# Editing a nanobody against a YCII-related domain

The surface this nanobody covers on its target, a YCII-related domain-containing protein, has a helical stretch beside an exposed strand edge. The helical part mixes hydrophobic side chains with acidic ones, while the strand offers backbone groups for hydrogen bonding.

Target sequence: MSGGSDRTRLYVRFAESDPAAAAQRAAQIEAHKAHLRNGEAMAEGFKILVSGPMSAVADGPSAALIIAQARSIEDVIAFSDADPFVIHGVYNRIHILSWTPTLSTISGLEPG

Starting nanobody: QVQLQESGGGLVQAGGSLRLSCAASGNTFGIESGGWYRQAPGKEREFVAGIFWGGRIEYADSVKGRFTISRDNAKNTVYLQMNSLKPEDTAVYYCAVLQNESKDVYVFRPYWGQGTQVTVSS

Folding the sequences together gives this model.
Amino acid sequence: MSGGSDRTRLYVRFAESDPAAAAQRAAQIEAHKAHLRNGEAMAEGFKILVSGPMSAVADGPSAALIIAQARSIEDVIAFSDADPFVIHGVYNRIHILSWTPTLSTISGLEPG
Amino acid sequence: QVQLQESGGGLVQAGGSLRLSCAASGNTFGIESGGWYRQAPGKEREFVAGIFWGGRIEYADSVKGRFTISRDNAKNTVYLQMNSLKPEDTAVYYCAVLQNESKDVYVFRPYWGQGTQVTVSS
């Protein structure tokens, strides 16, 4: 009856790229994009809301951010574990956290 | 710091079997996800088999039905049983593990082994 398990929350996956993995990044980029496009198939209520590469220096991304809607952090971990960039070692550090926005001017991304 | 030790590679005739082991050591948590990868000369490294979050097991299509991945959490060891080996399986086999570094949040980091040679003769 309680909506806890049926209810979705927001999560962040912040992944740092391994600078030594450029060849693996190039080899896996299309599979990675396909995994992102098919994210809704991972679990009931799972949806990627925002995804994009991040760069701290010129020439190439040094990280990537995903904001996802999911029923549990375990669904986000499972999604991340199946990501070709994770499987093939493109990322050398991956953070997964629950997120409660307190201010947003982005339509459709409501503060909690 | 986590270090991975691969063993069990070698020369084997086509149709034969080998069992690879990957033992993790260091002052971290146990293995969260672990897998095997291989690289043949002149080719890119490819995924072979993995155990992922929640115990989900995946195999590359080229090895399904012939290879079996397993793990022993008490020994921090991941195994690859390779049966019905073919010359096309000749490669350096790498172990990789993904470990959570923090008990308060989920922070994962991959660790890679140095590789073990598997050579399958016809």

All structures and binding effects described here are computed estimates, and none has been checked by experiment. Residues are numbered sequentially along each chain, without an antibody numbering scheme.

In the starting model, the binder's CDR3 loop runs along the target strand, pairing its backbone with the target's Ile94 and Ile96. Ser33 in CDR1, with Phe52 and Trp53 in CDR2, surrounds the target's Asp81, and the framework residues Tyr37 and Phe47 meet the target's Ile87. Each step edits the reference, meaning the leading design at that point, and is judged against it.

1. What happens with Y106L+P110R in CDR3? The pair is predicted to be strongly advantageous and becomes the reference. Leu106 gives up the tyrosine's contacts with the target's Ile73 and Ile77 but keeps the backbone hydrogen bond to Ile96. Where proline only rested against the target's Asn92, Arg110 also pairs with its backbone and hydrogen-bonds to the backbone of Val86 and Tyr91. Elsewhere, the binder's Arg45 and Arg56 gain bonds to the target's Gln24 and Asp81. Proline has no backbone NH to donate, so replacing it plausibly extends the strand pairing, though this step cannot divide the credit between the edits.

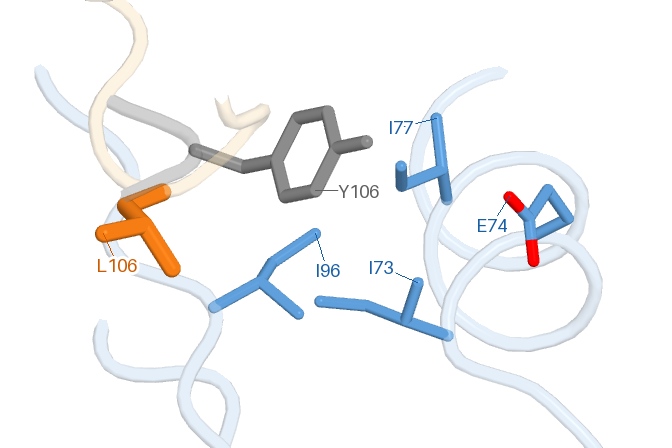
Y106L beside the target's Ile73, Glu74, Ile77 and Ile96, with the old side chain gray, the new one orange and target residues blue, as in all the close-ups. The close-ups each come from a single predicted structure, whose polar contacts are dashed; the discussion ignores those that don't recur across predictions.

2. How does R56N in CDR2 fare? It is predicted to be tolerated, with no real gain, so the reference stays. Arg56 bonds to the backbone of the target's Asp81 and lies against Ala82, whereas the shorter asparagine makes no lasting contact. Those interactions appear dispensable.

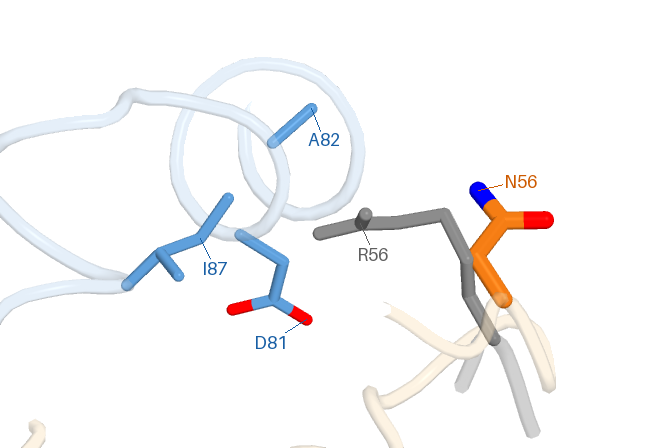
R56N with the target's Asp81, Ala82 and Ile87.

3. Does E101Q in CDR3 change anything? The prediction is neutral, and the edit is not kept. The binder's Glu101 formed a salt bridge with the target's Arg93 in the starting model, but in the reference it only grazes that residue. Glutamine drops the charge and the contact, apparently with little to lose.

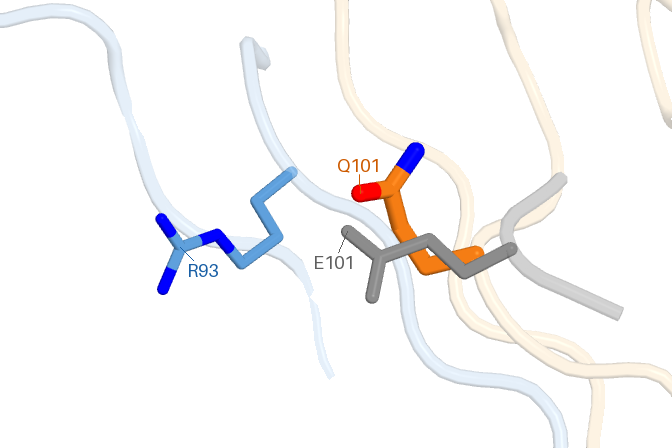
E101Q with the target's Arg93.

4. What comes of F52M+L106D, in CDR2 and CDR3? This combination is predicted to be severely damaging and is discarded. Met52 touches the target's Asp81 and Ile87 as phenylalanine did, and Asp106 keeps the backbone bond to Ile96. The binder's Arg56 loses its hydrogen bond, but step 2 suggests that costs little. The contacts therefore leave the drop unexplained. A carboxylate near the target's hydrophobic Ile73 and Ile96 could be costly, as could trading a rigid ring for flexible methionine.

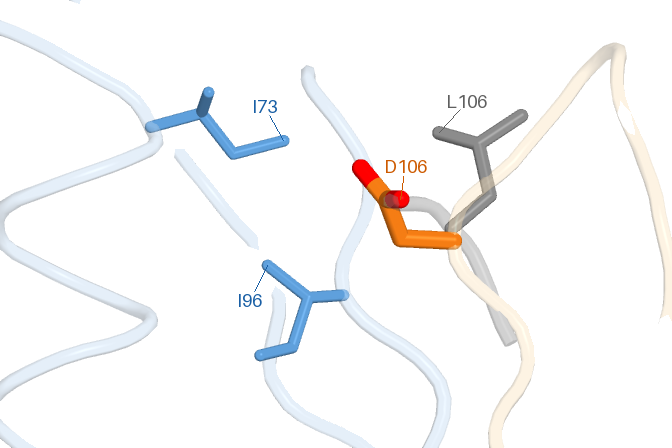
L106D with the target's Ile73 and Ile96.

5. What does an added hydroxyl do in F108Y? This CDR3 edit is predicted to be tolerated, leaving the reference unchanged. Tyr108 keeps the backbone pairing with the target's Ile94 but loses the ring contact with Ile77, while the binder's Leu106 settles against the target's Ile96. The small shifts may offset each other.

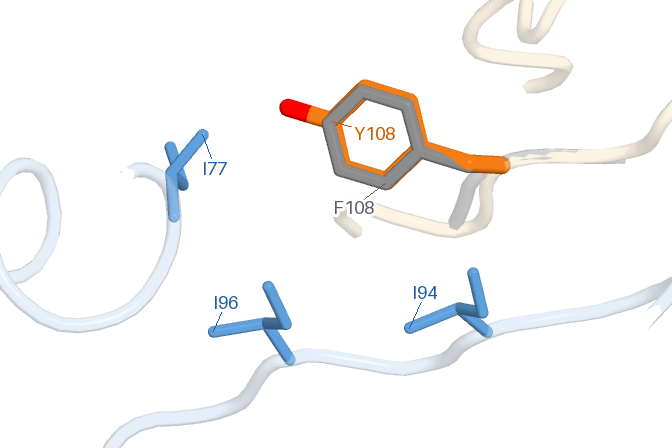
F108Y with the target's Ile77, Ile94 and Ile96.

6. Where does W53F+L106K+R110N lead? The model predicts heavy damage, and none of the edits is retained. Phe53 in CDR2 keeps the tryptophan's contacts and adds side-chain contact with the target's Ala78 and Asp81. Lys106 reaches the target's Ile73, Ile77 and Ile96, bringing a charge to a hydrophobic patch. Asn110 still bonds to the target's Tyr91 and Asn92, but loses the Val86 bond and the side-chain contact with Asn92. Either CDR3 change could be responsible, and the ring swap cannot be cleared. Touching more of the target does not guarantee a better design.

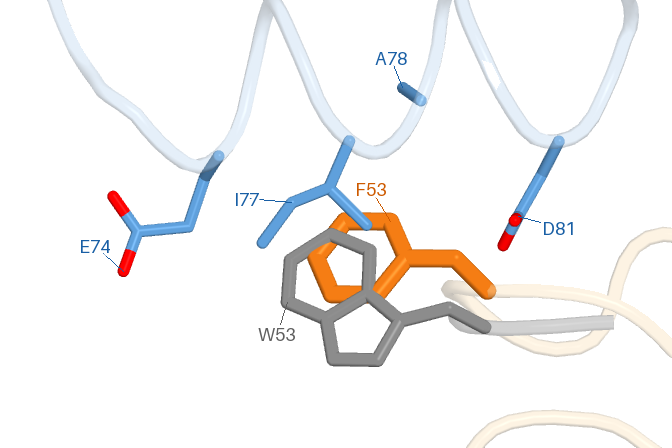
W53F with the target's Glu74, Ile77, Ala78 and Asp81.

7. What is the effect of E58D+L106A+F108Y? Together they are predicted to be tolerated without improving on the reference, which stands. Position 58 in CDR2 only brushes the target's Ile87 with either acid, and Tyr108 behaves as in step 5. Ala106 keeps the backbone bond to the target's Ile96 and also sits against that residue. Position 106 seems not to need a large side chain, at least in this company.

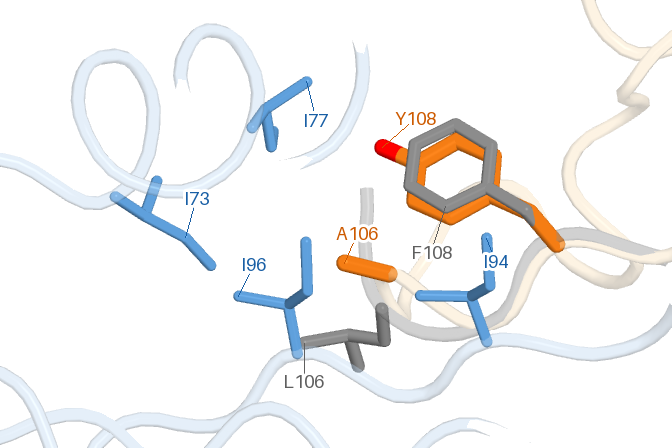
L106A and F108Y with the target's Ile73, Ile77, Ile94 and Ile96.

8. How about R56M+V107L, in CDR2 and CDR3? Predicted binding is essentially unchanged, so both are left behind. Met56 stays against the target's Ala82 but cannot make arginine's bond to Asp81. Leu107 keeps the valine's contact with the target's His95 and loses the one with Arg93, while the binder's Leu106 gains contact with Ile96. Both edited positions seem to have some latitude.

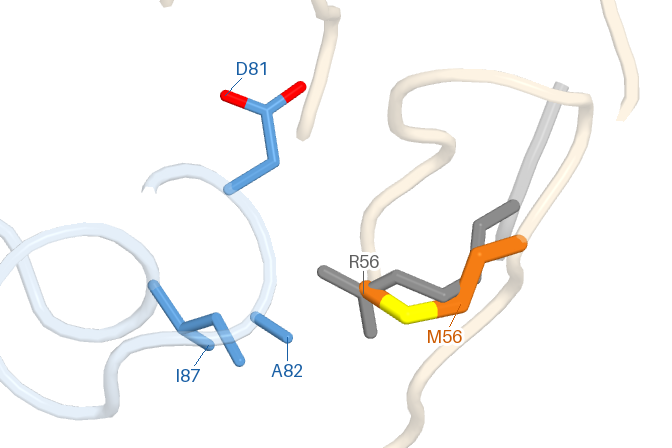
R56M with the target's Asp81, Ala82 and Ile87.

9. What follows from F52R+L98V? These edits are predicted to be very damaging and are dropped. Arg52 lies against the target's Asp81 and Ala82, abandoning Ile87, and forms no salt bridge despite the nearby acid. In CDR3, the shorter Val98 no longer reaches the target's Ile94 as leucine did. The binder's Arg56 also loses its contacts. Losing hydrophobic contact on both the helix and the strand is a likely cause, though the share of each edit is unknown.

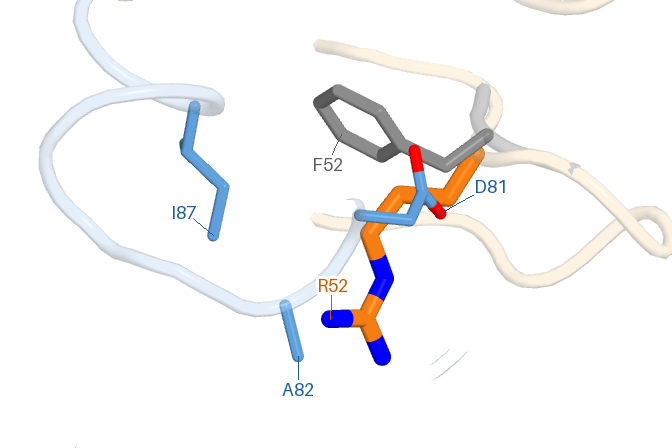
F52R with the target's Asp81, Ala82 and Ile87.

10. What does a bigger side chain do in V105Y? The edit is predicted to be tolerated but brings no benefit, and the reference holds. In this part of CDR3, valine only skims the target's Ile96, and tyrosine only skims Leu97. The position seems too peripheral for the extra bulk to matter.

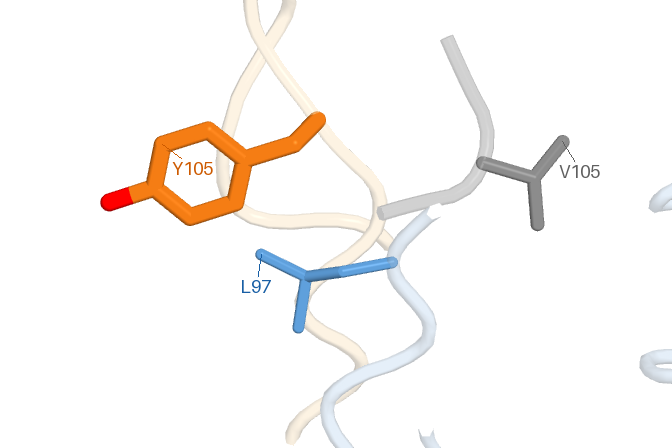
V105Y with the target's Leu97, the old binder laid onto the new pose.

11. How does the swap of basic residues in R110K turn out? It is predicted to be neutral, so arginine stays. Lys110 keeps the contacts with the target's Asn92, and exchanges the bonds to Val86 and Tyr91 for a backbone bond to Gly89 and a salt bridge with Asp18. The binder's Tyr37, Phe52 and Gly54 gain contacts, while Trp53 and Arg56 lose some. Either long, basic side chain apparently finds suitable partners here.

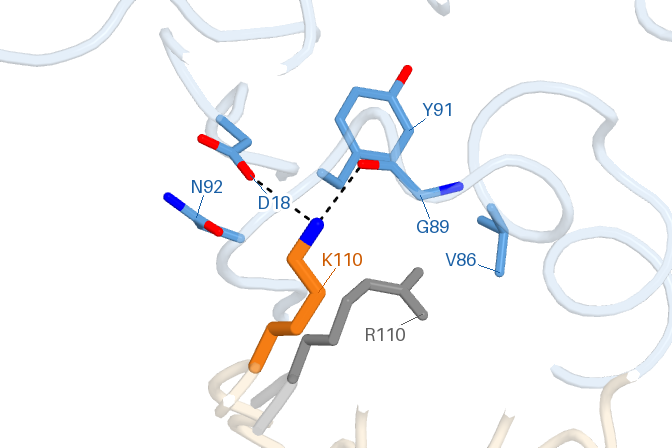
R110K with the target's Asp18, Val86, Gly89, Tyr91 and Asn92.

12. And F52Y+W53Q+R110K? This set is predicted to be highly damaging and is not adopted. Lys110 binds much as it did when tolerated alone, which points to the CDR2 edits. Tyr52 preserves the contacts with the target's Asp81 and Ile87. Gln53, however, hardly reaches the helix, losing tryptophan's contacts with the target's Glu74 and Ile77 and the backbone bond to Asp81. Removing that aromatic ring is the likeliest cause, although the new hydroxyl at 52 may contribute.

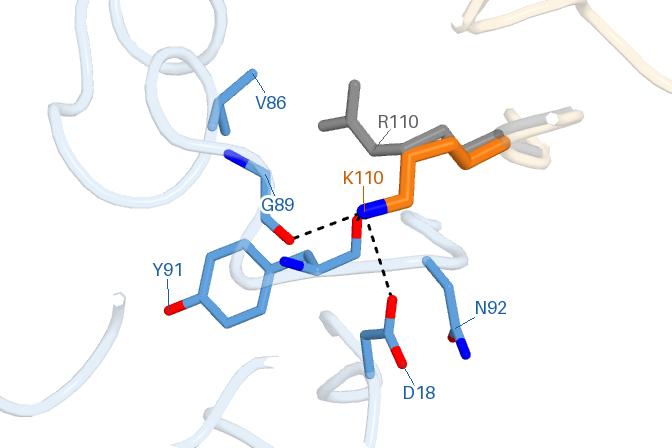
R110K in this combination, with the target's Asp18, Val86, Gly89, Tyr91 and Asn92.

13. What does L106D+R110K do? The predicted effect is severely damaging, and the reference is kept. Lys110 again reaches the target's Asp18, and Asp106 retains the backbone bond to Ile96. Because R110K alone was neutral, the aspartate is the probable culprit, which also fits step 4. No lost contact at 106 accounts for it. The inferred cost is that of drawing a charged group out of water beside the target's isoleucines.

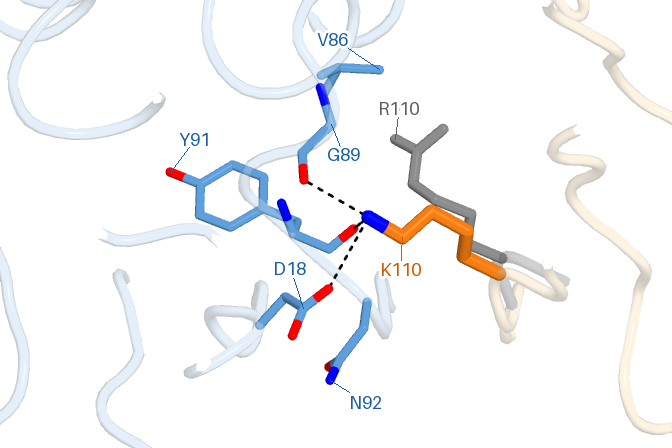
R110K in the design carrying L106D, with the target's Asp18, Val86, Gly89, Tyr91 and Asn92.

14. What is the result of W53Y+V105A+R109E? The trio is predicted to be advantageous and becomes the new reference. Tyr53 keeps the tryptophan's contacts and adds side-chain contact with the target's Ala78 and Asp81. Ala105 remains marginal, and the binder's Leu106 now touches the target's Ile96. In CDR3, Arg109 had placed a positive charge beside the target's Arg93, whereas Glu109 lies against it and forms a salt bridge. Turning repulsion into attraction is an appealing explanation, but no edit here is isolated.

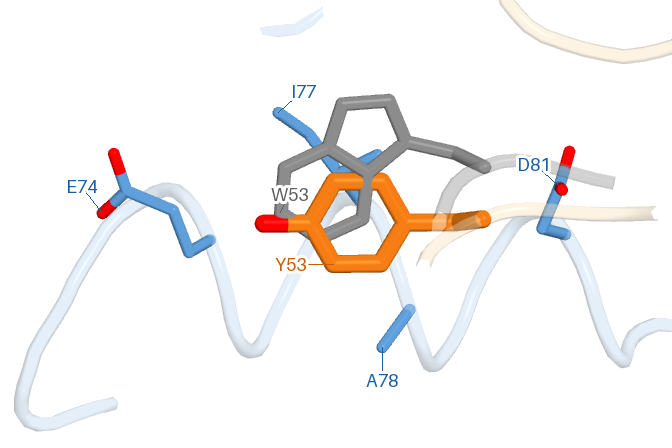
W53Y with the target's Glu74, Ile77, Ala78 and Asp81.

15. How does R56V+L98R+F108M compare? It is predicted to be damaging, so the design from step 14 remains the reference. Val56 loses contact with the target, a loss that was harmless in step 2. Met108 keeps its backbone pairing and adds contact with the target's Ile94 and Ile96. Arg98 still touches Ile94 and now bonds to the backbone of the target's Val86 and Tyr91, while the binder's Arg110 releases Val86 and picks up Asp18 and Gly89. The two arginines may be competing for one site, but the contacts do not settle the cause.

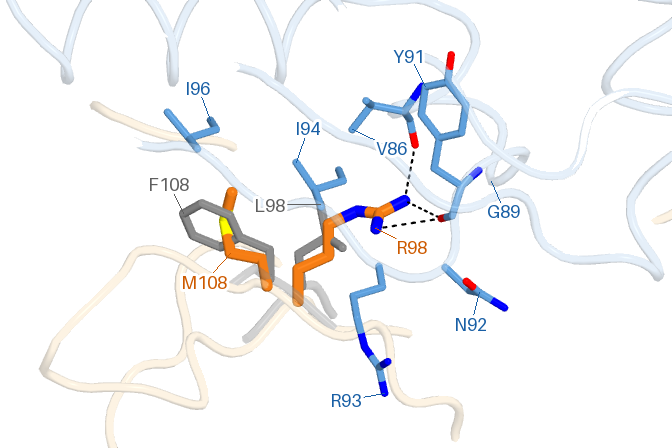
L98R and F108M with the target's Val86, Gly89, Tyr91, Asn92, Arg93, Ile94 and Ile96.

16. What about E32L in CDR1? This edit is predicted to be advantageous and is carried forward. Glu32 held a negative charge close to the target's Asp81, whereas leucine rests against both Asp81 and Ile77. The binder's Ser33 regains its starting hydrogen bond to Asp81, though Val107 loses touch with Arg93. The gain belongs to this single edit, and probably reflects both relieved repulsion and added hydrophobic contact.

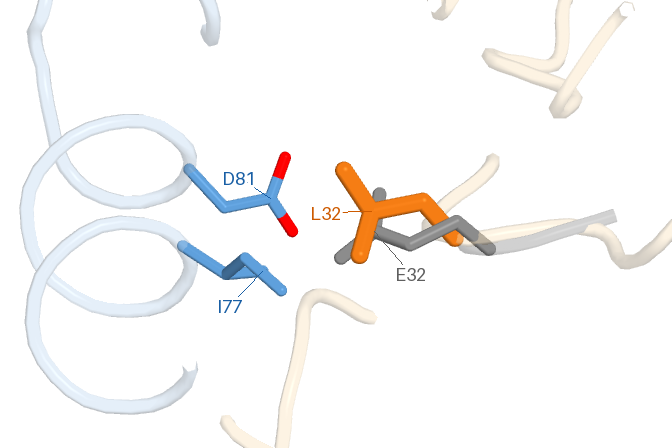
E32L with the target's Ile77 and Asp81.

The best design overall is the one from step 16, carrying E32L+W53Y+V105A+Y106L+R109E+P110R. It is predicted to bind far better than the starting nanobody, and its interface is modeled with confidence.

Final nanobody: QVQLQESGGGLVQAGGSLRLSCAASGNTFGILSGGWYRQAPGKEREFVAGIFYGGRIEYADSVKGRFTISRDNAKNTVYLQMNSLKPEDTAVYYCAVLQNESKDALVFERYWGQGTQVTVSS

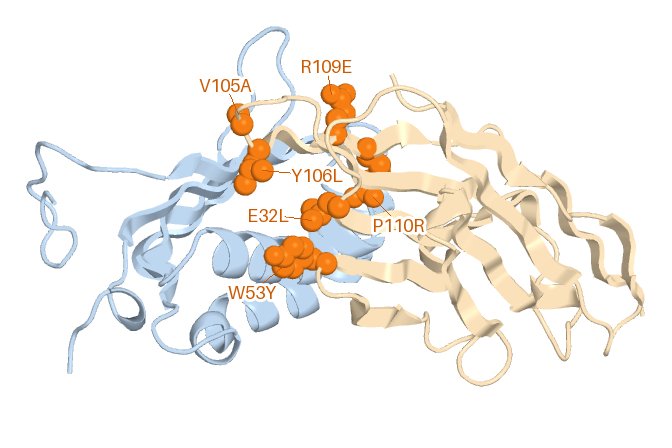
The whole final complex, with the target pale blue, the binder pale orange and the side chains that differ from the start shown as orange spheres.

On the target's helical face, the predictions favor hydrophobic cover around Ile77, Asp81 and Ile87. That means leucine at binder position 32, an aromatic ring at 53, and the original Tyr37 and Phe47 in the framework. Phe52 is worth keeping too: every design that replaced it fared much worse, although it was never changed alone.

Along the target strand, they favor CDR3 backbone pairing from positions 106, 108 and 110 to Ile96, Ile94 and Asn92. The preferred side chains are leucine at 98, a nonpolar residue such as leucine or alanine at 106, an acid at 109 facing the target's Arg93, and arginine or lysine at 110. Binder positions 56, 101 and 105 look permissive.

The clearest things to avoid are an acid at 32 beside the target's Asp81 and an aspartate at 106. With less certainty, since the evidence comes from combined edits, the predictions also argue against lysine at 106, glutamine at 53, arginine at 98 or 109, and proline or asparagine at 110.